# Designing a two-helix minibinder against a wheat GRF-type domain protein

The target is a GRF-type domain-containing protein from Triticum, the wheat genus.

Target sequence: MVSWDDLPSSSGDDSVTSKAPATIFCEEWRGLAIDLPSFTCQHGTLCEKVVAFESVDTGRRFLTCAQKEVPSCNYVEWVDPEWPDVMKMSQARIWSMYEEETKQNLRQNVLNVEENLKILEEKKKLEKE

Starting design, a 63-residue minibinder: NSEEEEEYEELEKIEEPFVDKFKEKLKEIKKKAKNGEEKEKEKKKVLQKILIELIKVFREFLQ

The two are predicted to dock like this:
Amino acid sequence: MVSWDDLPSSSGDDSVTSKAPATIFCEEWRGLAIDLPSFTCQHGTLCEKVVAFESVDTGRRFLTCAQKEVPSCNYVEWVDPEWPDVMKMSQARIWSMYEEETKQNLRQNVLNVEENLKILEEKKKLEKE
Amino acid sequence: NSEEEEEYEELEKIEEPFVDKFKEKLKEIKKKAKNGEEKEKEKKKVLQKILIELIKVFREFLQ
């Protein structure tokens, strides 16, 4: 039975608010957003020009409020529309390959630790003899 | 929808080199990485590089 544990959290992630995706700030990715128009939010602060780095939204550009004061503005303005389904599938495939490789590495690390502990236990037995 | 099917096939062809390149880079990382932490850092860097190039190509295709 396949279990989908990705049910969203009850507040802020699901149906009530549009939560902005994770973003990436390294210089090459920021270059994708440099040509976006400048926009000032209701707080009078220039919005940040950012690029999403999250699953099937990866690479979509959006404008978001930079103000950190309370109450904060949770403004999100997407510049790029949702990717077509085939592009989403391509991104999901590559992202899944990355995640599967990470899972395999974690499993091997656990096995390596278990093996090292067995070797140390065997060594201790030999020293007592 | 034969037109949609042809477009889908062309997009799949665009994807294949990037998937192949990611697999190749993952093999290189397995050979060169000294430990698991370094391995994960390099994998994330490769993921970022592959995805940005794929997105640039997709953007040009959509124009």

Every structure here is a computed model, and every verdict on binding comes from a model scoring those predicted interfaces, not from an experiment.

## Lysine in place of Val19 and lysine in place of Gln48

Here lysine in place of Val19 and lysine in place of Gln48 are examined together, against the starting design as the current lead. Binding to the target is predicted to be greatly diminished by the pair. Val19, on the binder's first helix, rests against the target's Arg93, Ile94 and Met97; Gln48, on the second, lies against Ile24 and Phe53. With both edits the model no longer settles on a placement, so there are no new contacts to read. A likely reason is that Lys19 brings a positive charge towards Arg93, which is also positive. The starting design remains the lead.

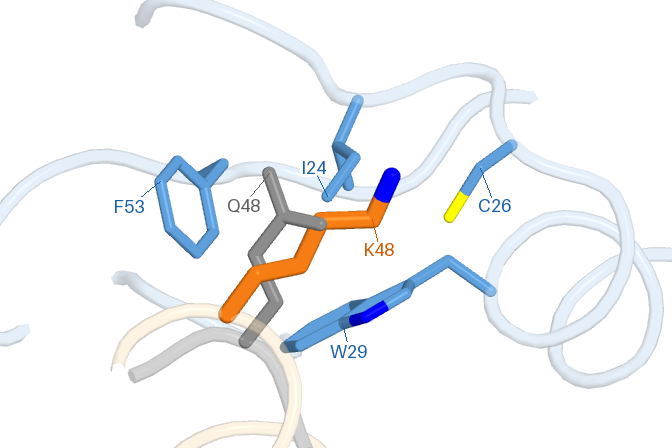
Lysine in place of Gln48, in orange over the gray original, modelled onto the earlier pose near the target's Ile24, Cys26, Trp29 and Phe53 in blue. Only one of the repeated predictions is pictured each time, with dashes for its possible hydrogen bonds; a bond that most other predictions lack is treated as absent in the text.

## Asparagine in place of Glu40 and aspartate in place of Leu51

The change to asparagine in place of Glu40 and aspartate in place of Leu51 hurts binding badly, by prediction. Both residues are on the second helix. Glu40 has only slight contact with the target's Tyr98 and Thr102, while Leu51 is buried against Thr58, Ile94 and Trp95. The model finds no dependable pose for the edited binder. The edits are not separated, but the aspartate is the likelier problem, since it puts a charge where a greasy side chain meets isoleucine and tryptophan. The lead does not change.

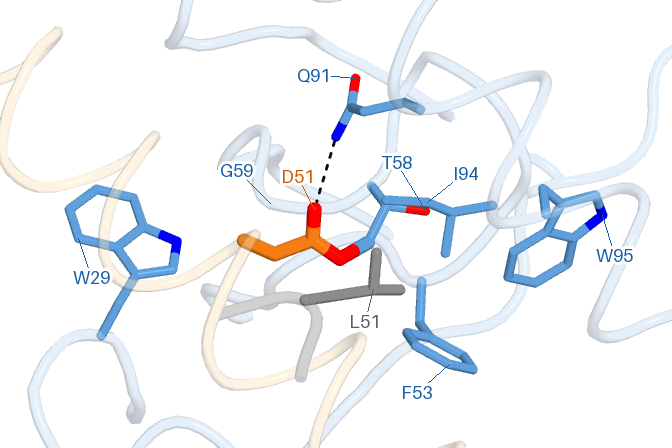
Aspartate in place of Leu51, with the target's Thr58, Ile94 and Trp95 among the residues drawn.

## Arginine in place of Lys30, alanine in place of Gly36 and lysine in place of Gln48

In the event of arginine in place of Lys30, alanine in place of Gly36 and lysine in place of Gln48, affinity for the target will probably increase. Arg30, on the first helix, keeps the salt bridge that Lys30 makes with the target's Glu101. On the second helix, Ala36 comes lightly against Asn109, where Gly36 has no lasting contact. Lys48 still lies along Ile24 and Phe53, and its backbone now hydrogen-bonds to Trp29. Nearby, the binder's Lys44 comes to rest on Trp4, although Lys39 loses its contacts with Glu101 and Asn105.

The gain belongs to the set, as no single edit is isolated. Still, Lys48 is evidently tolerable here, which makes Lys19 the stronger suspect in the earlier pairing. This design becomes the current lead.

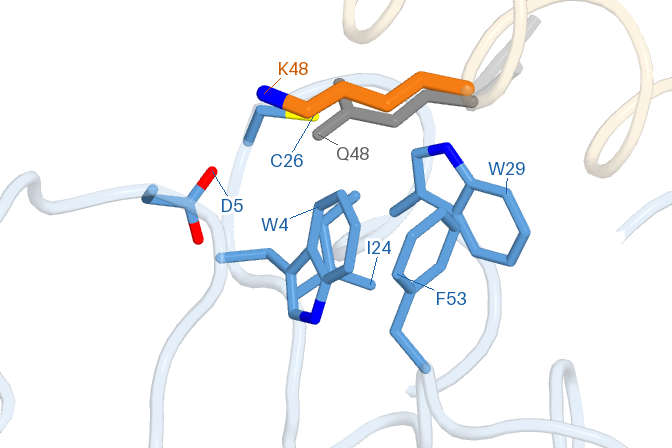
Lysine in place of Gln48, with the target's Trp4, Asp5, Ile24, Trp29 and Phe53 among the residues drawn.

## Glutamate in place of Tyr8, phenylalanine in place of Leu26 and isoleucine in place of Phe61

Where glutamate in place of Tyr8, phenylalanine in place of Leu26 and isoleucine in place of Phe61 are made, this binder's predicted affinity slips a long way. In the lead, Tyr8 and Leu26 sit on the first helix, against the target's Val86 and Glu101 respectively, and Phe61 near the end of the second helix touches Met87. The edited binder has no reliable modelled pose. Glu8 may contribute, because it places a charge beside a nonpolar valine, but three edits at once leave the blame open. The lead stays as it was.

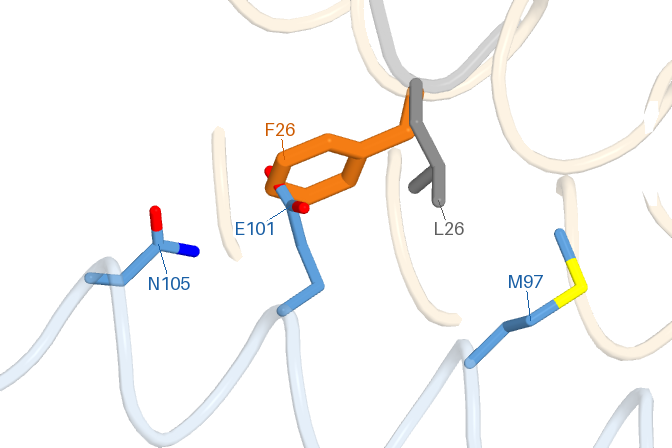
Phenylalanine in place of Leu26, modelled onto the earlier pose near the target's Met97, Glu101 and Asn105.

## Isoleucine in place of Phe22 and glutamine in place of Glu40

It seems that the variant with isoleucine in place of Phe22 and glutamine in place of Glu40 binds the target far less strongly than the current lead, as the model scores it. Phe22, on the first helix, fills a patch made by the target's Ile94, Met97 and Tyr98. Glu40, on the second, hydrogen-bonds to Tyr98. The model cannot place the edited binder with confidence. The loss of the aromatic ring at position 22 is a plausible cause, though this pairing cannot prove it. The lead is kept.

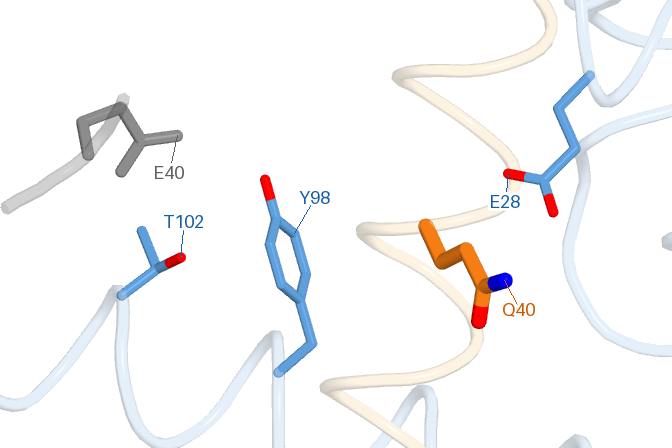
Glutamine in place of Glu40, modelled onto the earlier pose near the target's Glu28, Tyr98 and Thr102.

## Methionine in place of Glu15 and phenylalanine in place of Lys43

Methionine in place of Glu15 and phenylalanine in place of Lys43 probably improve binding. On the first helix, Glu15 hydrogen-bonds to the target's Ser90 and forms a salt bridge with Arg93; Met15 gives up both for light contact with Val86, Met87 and Ser90. On the second helix, Lys43 lies on Tyr98 and Glu101 and hydrogen-bonds to Thr102. Phe43 loses that bond, keeps the other two neighbors and adds Asn105.

One reading is that Phe43 suits the aromatic face of Tyr98 better than a charged lysine, but the two edits share the credit. This design is the new current lead.

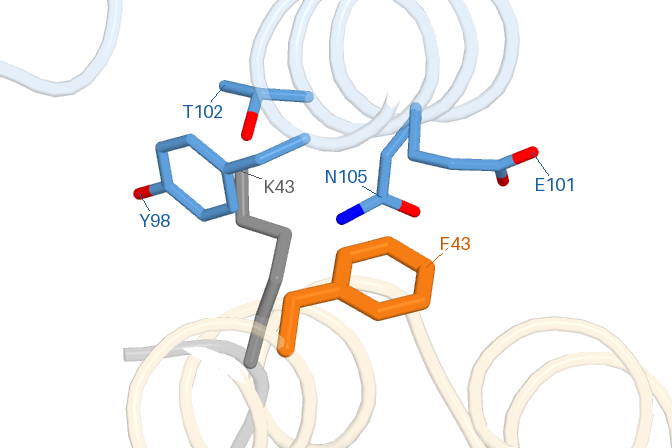
Phenylalanine in place of Lys43, with the target's Tyr98, Glu101, Thr102 and Asn105.

## Methionine in place of Tyr8 and lysine in place of Arg59

Here methionine in place of Tyr8 and lysine in place of Arg59 are examined. Binding to the target is predicted to be essentially unaffected by them. Met8 keeps the first helix's contact with Val86. Arg59, on the second helix, makes a salt bridge with Asp80, hydrogen-bonds to the backbone of Gly59 and lies against Arg61, all on the target. Lys59 keeps none of this and is merely left near Arg61, a like charge. The contacts do not explain why so much can go at no predicted cost. With no gain, the edits are not carried forward.

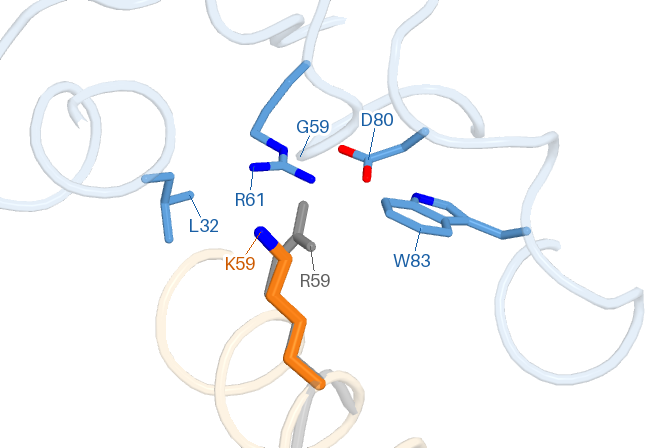
Lysine in place of Arg59, with the target's Gly59, Arg61 and Asp80 among the residues drawn.

## Phenylalanine in place of Tyr8 and tyrosine in place of Lys39

The change to phenylalanine in place of Tyr8 and tyrosine in place of Lys39 hurts binding, by prediction. Phe8 stays against the target's Val86. Tyr39, on the second helix, keeps Lys39's contact with Asn105 and even gains a hydrogen bond to Glu101. Elsewhere, Glu40 loses its hydrogen bond to Tyr98, and some first-helix contacts shift. The edited positions look no poorer than before, so their own contacts do not account for the result. The lead stands.

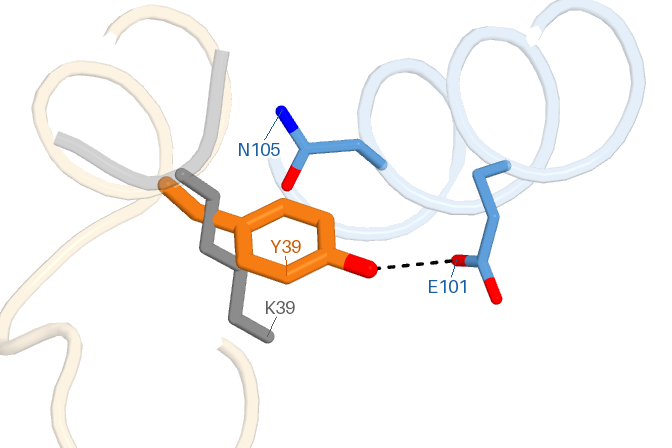
Tyrosine in place of Lys39, with the target's Glu101 and Asn105.

## Asparagine in place of Met15 and tyrosine in place of Phe43

In the event of asparagine in place of Met15 and tyrosine in place of Phe43, affinity for the target will probably stay put. Asn15 trades Met15's light touch on Val86, Met87 and Ser90 for a hydrogen bond to the target's Ser90. Tyr43 stays against Tyr98 and Glu101 and hydrogen-bonds to Glu101, but it gives up Asn105. The likely lesson is that position 43 accepts either aromatic ring, although an effect of one edit could be hiding an opposite effect of the other. The lead keeps Met15 and Phe43.

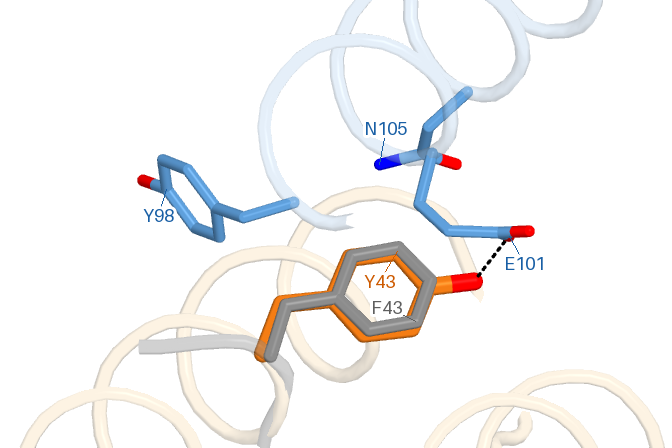
Tyrosine in place of Phe43, with the target's Tyr98, Glu101 and Asn105.

## Glutamine in place of Glu40 and arginine in place of Lys44

Where glutamine in place of Glu40 and arginine in place of Lys44 are made, this binder's predicted affinity climbs. Both residues are on the second helix. Glu40 hydrogen-bonds to the target's Tyr98 and Thr102; Gln40 keeps both bonds and adds one to Asn105. Lys44 rests on Trp4 and Tyr98. Arg44 stays there while gaining a salt bridge with Asp5 and hydrogen bonds to Tyr98 and the backbone of Trp4.

Arginine's positive charge suits Asp5, a probable part of the gain, but the edits are not separated. Since Gln40 is acceptable here, Ile22 becomes the likelier culprit in its earlier, failed pairing. This design is the new current lead.

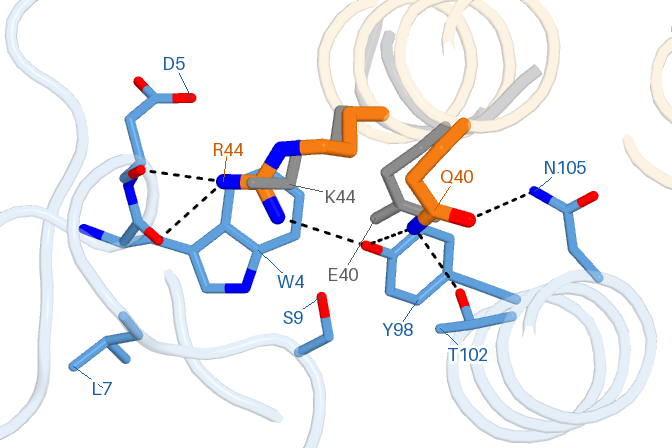
Arginine in place of Lys44 and glutamine in place of Glu40, with the target's Trp4, Asp5, Tyr98, Thr102 and Asn105 among the residues drawn.

## Lysine in place of Phe43 and threonine in place of Arg59

It seems that the variant with lysine in place of Phe43 and threonine in place of Arg59 binds the target less strongly than the current lead, according to the model. Lys43 keeps Tyr98 and Glu101 and regains a hydrogen bond to Thr102, but loses Asn105. Thr59, short and uncharged, cannot pair with the target's Asp80 as Arg59 does, and only grazes Met87. Either edit could be responsible for the loss. The lead is unchanged.

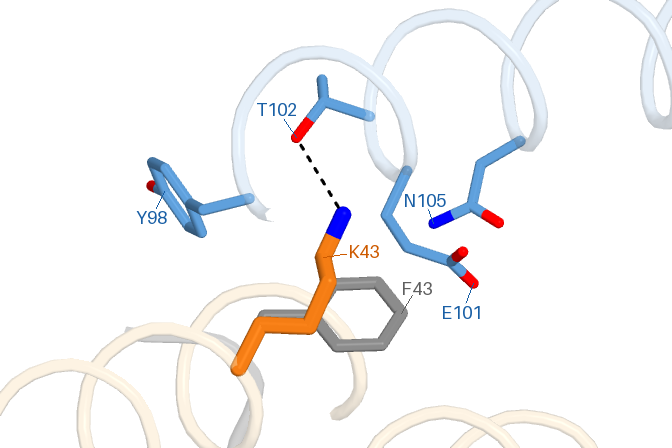
Lysine in place of Phe43, with the old binder laid onto the new pose, near the target's Tyr98, Glu101, Thr102 and Asn105.

## Valine in place of Ile52 and lysine in place of Arg59

Valine in place of Ile52 and lysine in place of Arg59 probably impair binding. Ile52, on the second helix, reaches the target's Ile24, Glu28 and Trp29; Val52 keeps only Trp29. Lys59 again loses the contacts with Asp80 and Gly59. Because Lys59 looks harmless in its earlier pairing, the smaller side chain at position 52 is the more likely cause, though that pairing was judged in a different lead. Neither edit is carried forward.

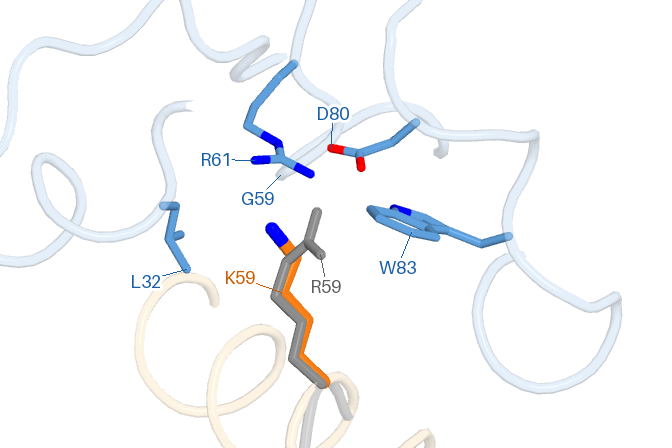
Lysine in place of Arg59 in the later lead, with the target's Gly59, Arg61 and Asp80 among the residues drawn.

## Valine in place of Leu11, glutamate in place of Arg30 and methionine in place of Ile50

Here valine in place of Leu11, glutamate in place of Arg30 and methionine in place of Ile50 are examined. Binding to the target is predicted to be greatly diminished by them. On the first helix, Val11 keeps Val86 but loses Pro84, and Glu30 replaces a salt bridge to the target's Glu101 with a clash of like charges. On the second, Met50 loses Ile50's slight contact with Ile94. The reversed charge at position 30 is the most likely source of harm, without being proven. The lead holds.

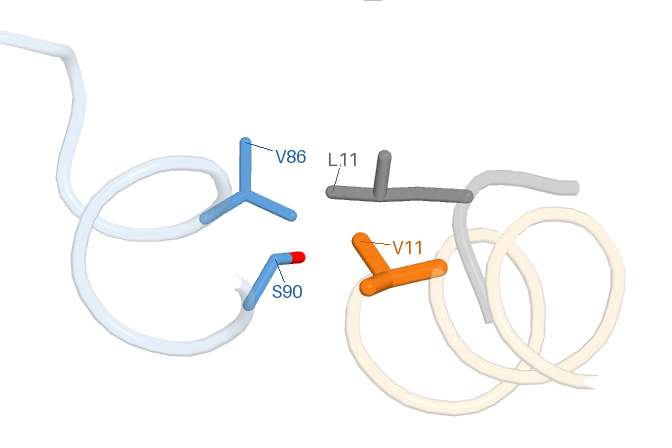
Valine in place of Leu11, with the old binder laid onto the new pose, near the target's Val86 and Ser90.

## Valine in place of Phe22 and asparagine in place of Phe58

The change to valine in place of Phe22 and asparagine in place of Phe58 hurts binding, by prediction. Val22 still meets the target's Ile94 and Met97 but no longer reaches Tyr98. On the second helix, Phe58 covers Trp83, Pro84 and Met87, of which Asn58 keeps only Met87. Both edits swap a large aromatic side chain for a smaller one, which probably leaves less nonpolar surface covered. Their shares cannot be divided. The lead remains.

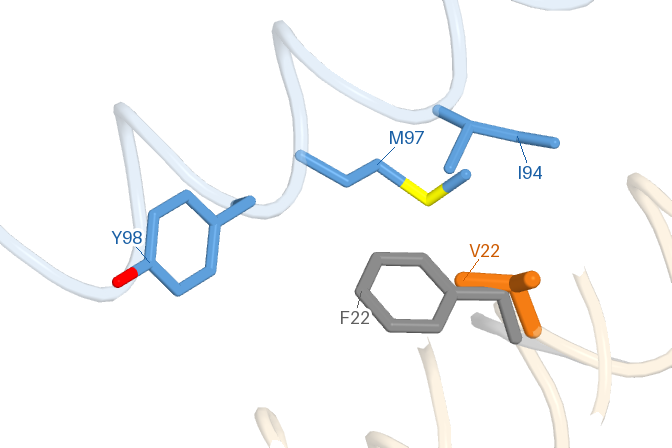
Valine in place of Phe22, with the target's Ile94, Met97 and Tyr98.

## Isoleucine in place of Leu11 and leucine in place of Lys39

In the event of isoleucine in place of Leu11 and leucine in place of Lys39, affinity for the target will probably decrease. Ile11 stays on Val86 but loses Pro84, as Val11 does. Leu39 keeps Lys39's contact with Asn105. Further along the first helix, Val19 loses Ser90 and Ile94 while gaining Met97. These are modest shifts, and they do not clearly explain the drop. The edits are dropped.

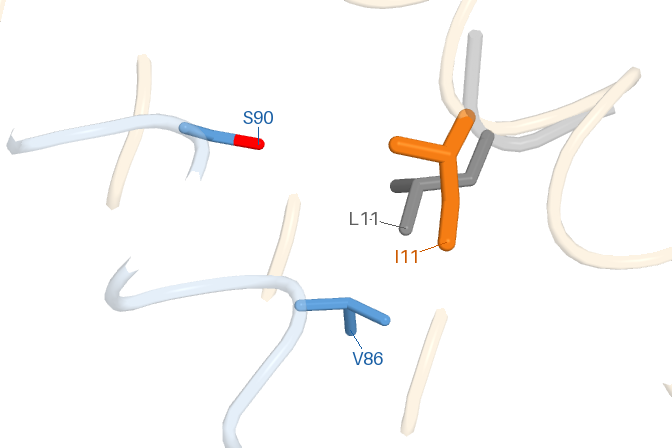
Isoleucine in place of Leu11, with the old binder laid onto the new pose, near the target's Val86 and Ser90.

## Methionine in place of Val19, phenylalanine in place of Leu26 and asparagine in place of Phe43

Where methionine in place of Val19, phenylalanine in place of Leu26 and asparagine in place of Phe43 are made, this binder's predicted affinity slips. Met19 keeps Arg93 and gains Met97, but loses Ser90 and Ile94. Phe26 stays on Glu101 and trades Met97 for Tyr98. Asn43 holds on to Tyr98 alone, losing Glu101 and Asn105. The small, polar asparagine probably covers the target less well than phenylalanine, but the other two edits may contribute. The lead is not replaced.

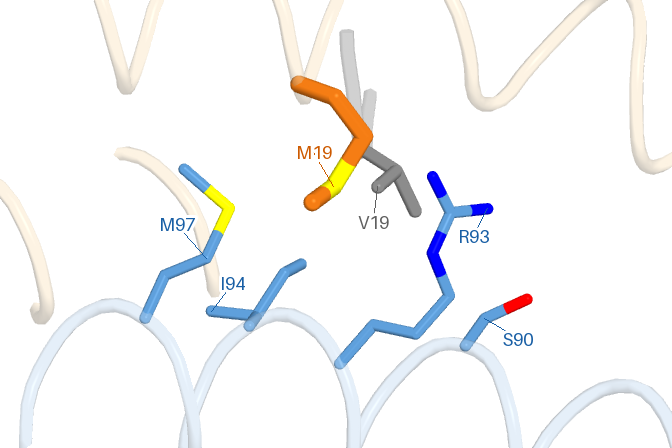
Methionine in place of Val19, with the target's Ser90, Arg93, Ile94 and Met97.

## The final design

The overall best is the design that introduces Gln40 and Arg44, which also carries Met15, Arg30, Ala36, Phe43 and Lys48. It is predicted to bind far more strongly than the starting design, through a confidently modelled interface.

Final design: NSEEEEEYEELEKIMEPFVDKFKEKLKEIRKKAKNAEEKQKEFRKVLKKILIELIKVFREFLQ

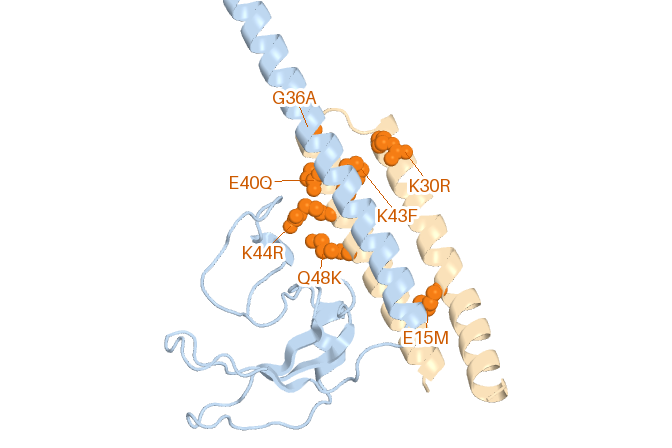
The whole final complex, with the target in pale blue, the binder in pale orange and the side chains that differ from the start as orange spheres.

## What this target wants from a binder

The predictions favor a greasy core flanked by well-matched charges. In the first helix, Phe22 is the clearest anchor, lying against the target's Ile94, Met97 and Tyr98: both smaller replacements appear in weakened designs. Val19 and Leu11 also look worth keeping, though every edit to them comes with others. Position 8 needs contact with Val86 more than it needs tyrosine, since methionine appears to serve, whereas glutamate appears only in a badly weakened design.

In the second helix, Leu51, Ile52 and Phe58 call for sizeable nonpolar side chains against the target's isoleucines, tryptophans and Met87. Position 43 favors an aromatic ring beside Tyr98; lysine and asparagine there both accompany losses.

Charge matters at the edges. A positive residue at position 30 faces Glu101, and arginine at 44 suits Asp5. Lys48 also reaches Asp5 in the final model. Gln40 adds hydrogen bonds to Tyr98, Thr102 and Asn105. Arg59 is less certain: its contacts look rich, yet lysine there is neutral in one pairing and part of a loss in another.

What to avoid, on these predictions, is a charge pushed into the greasy core, a negative residue facing Glu101, and the trimming of large nonpolar side chains. Position 39 deserves caution too, since tyrosine and leucine both appear in weaker designs for reasons the contacts do not show. Most of these edits were tested in company, so single changes at positions 22, 43 and 44 would teach the most next.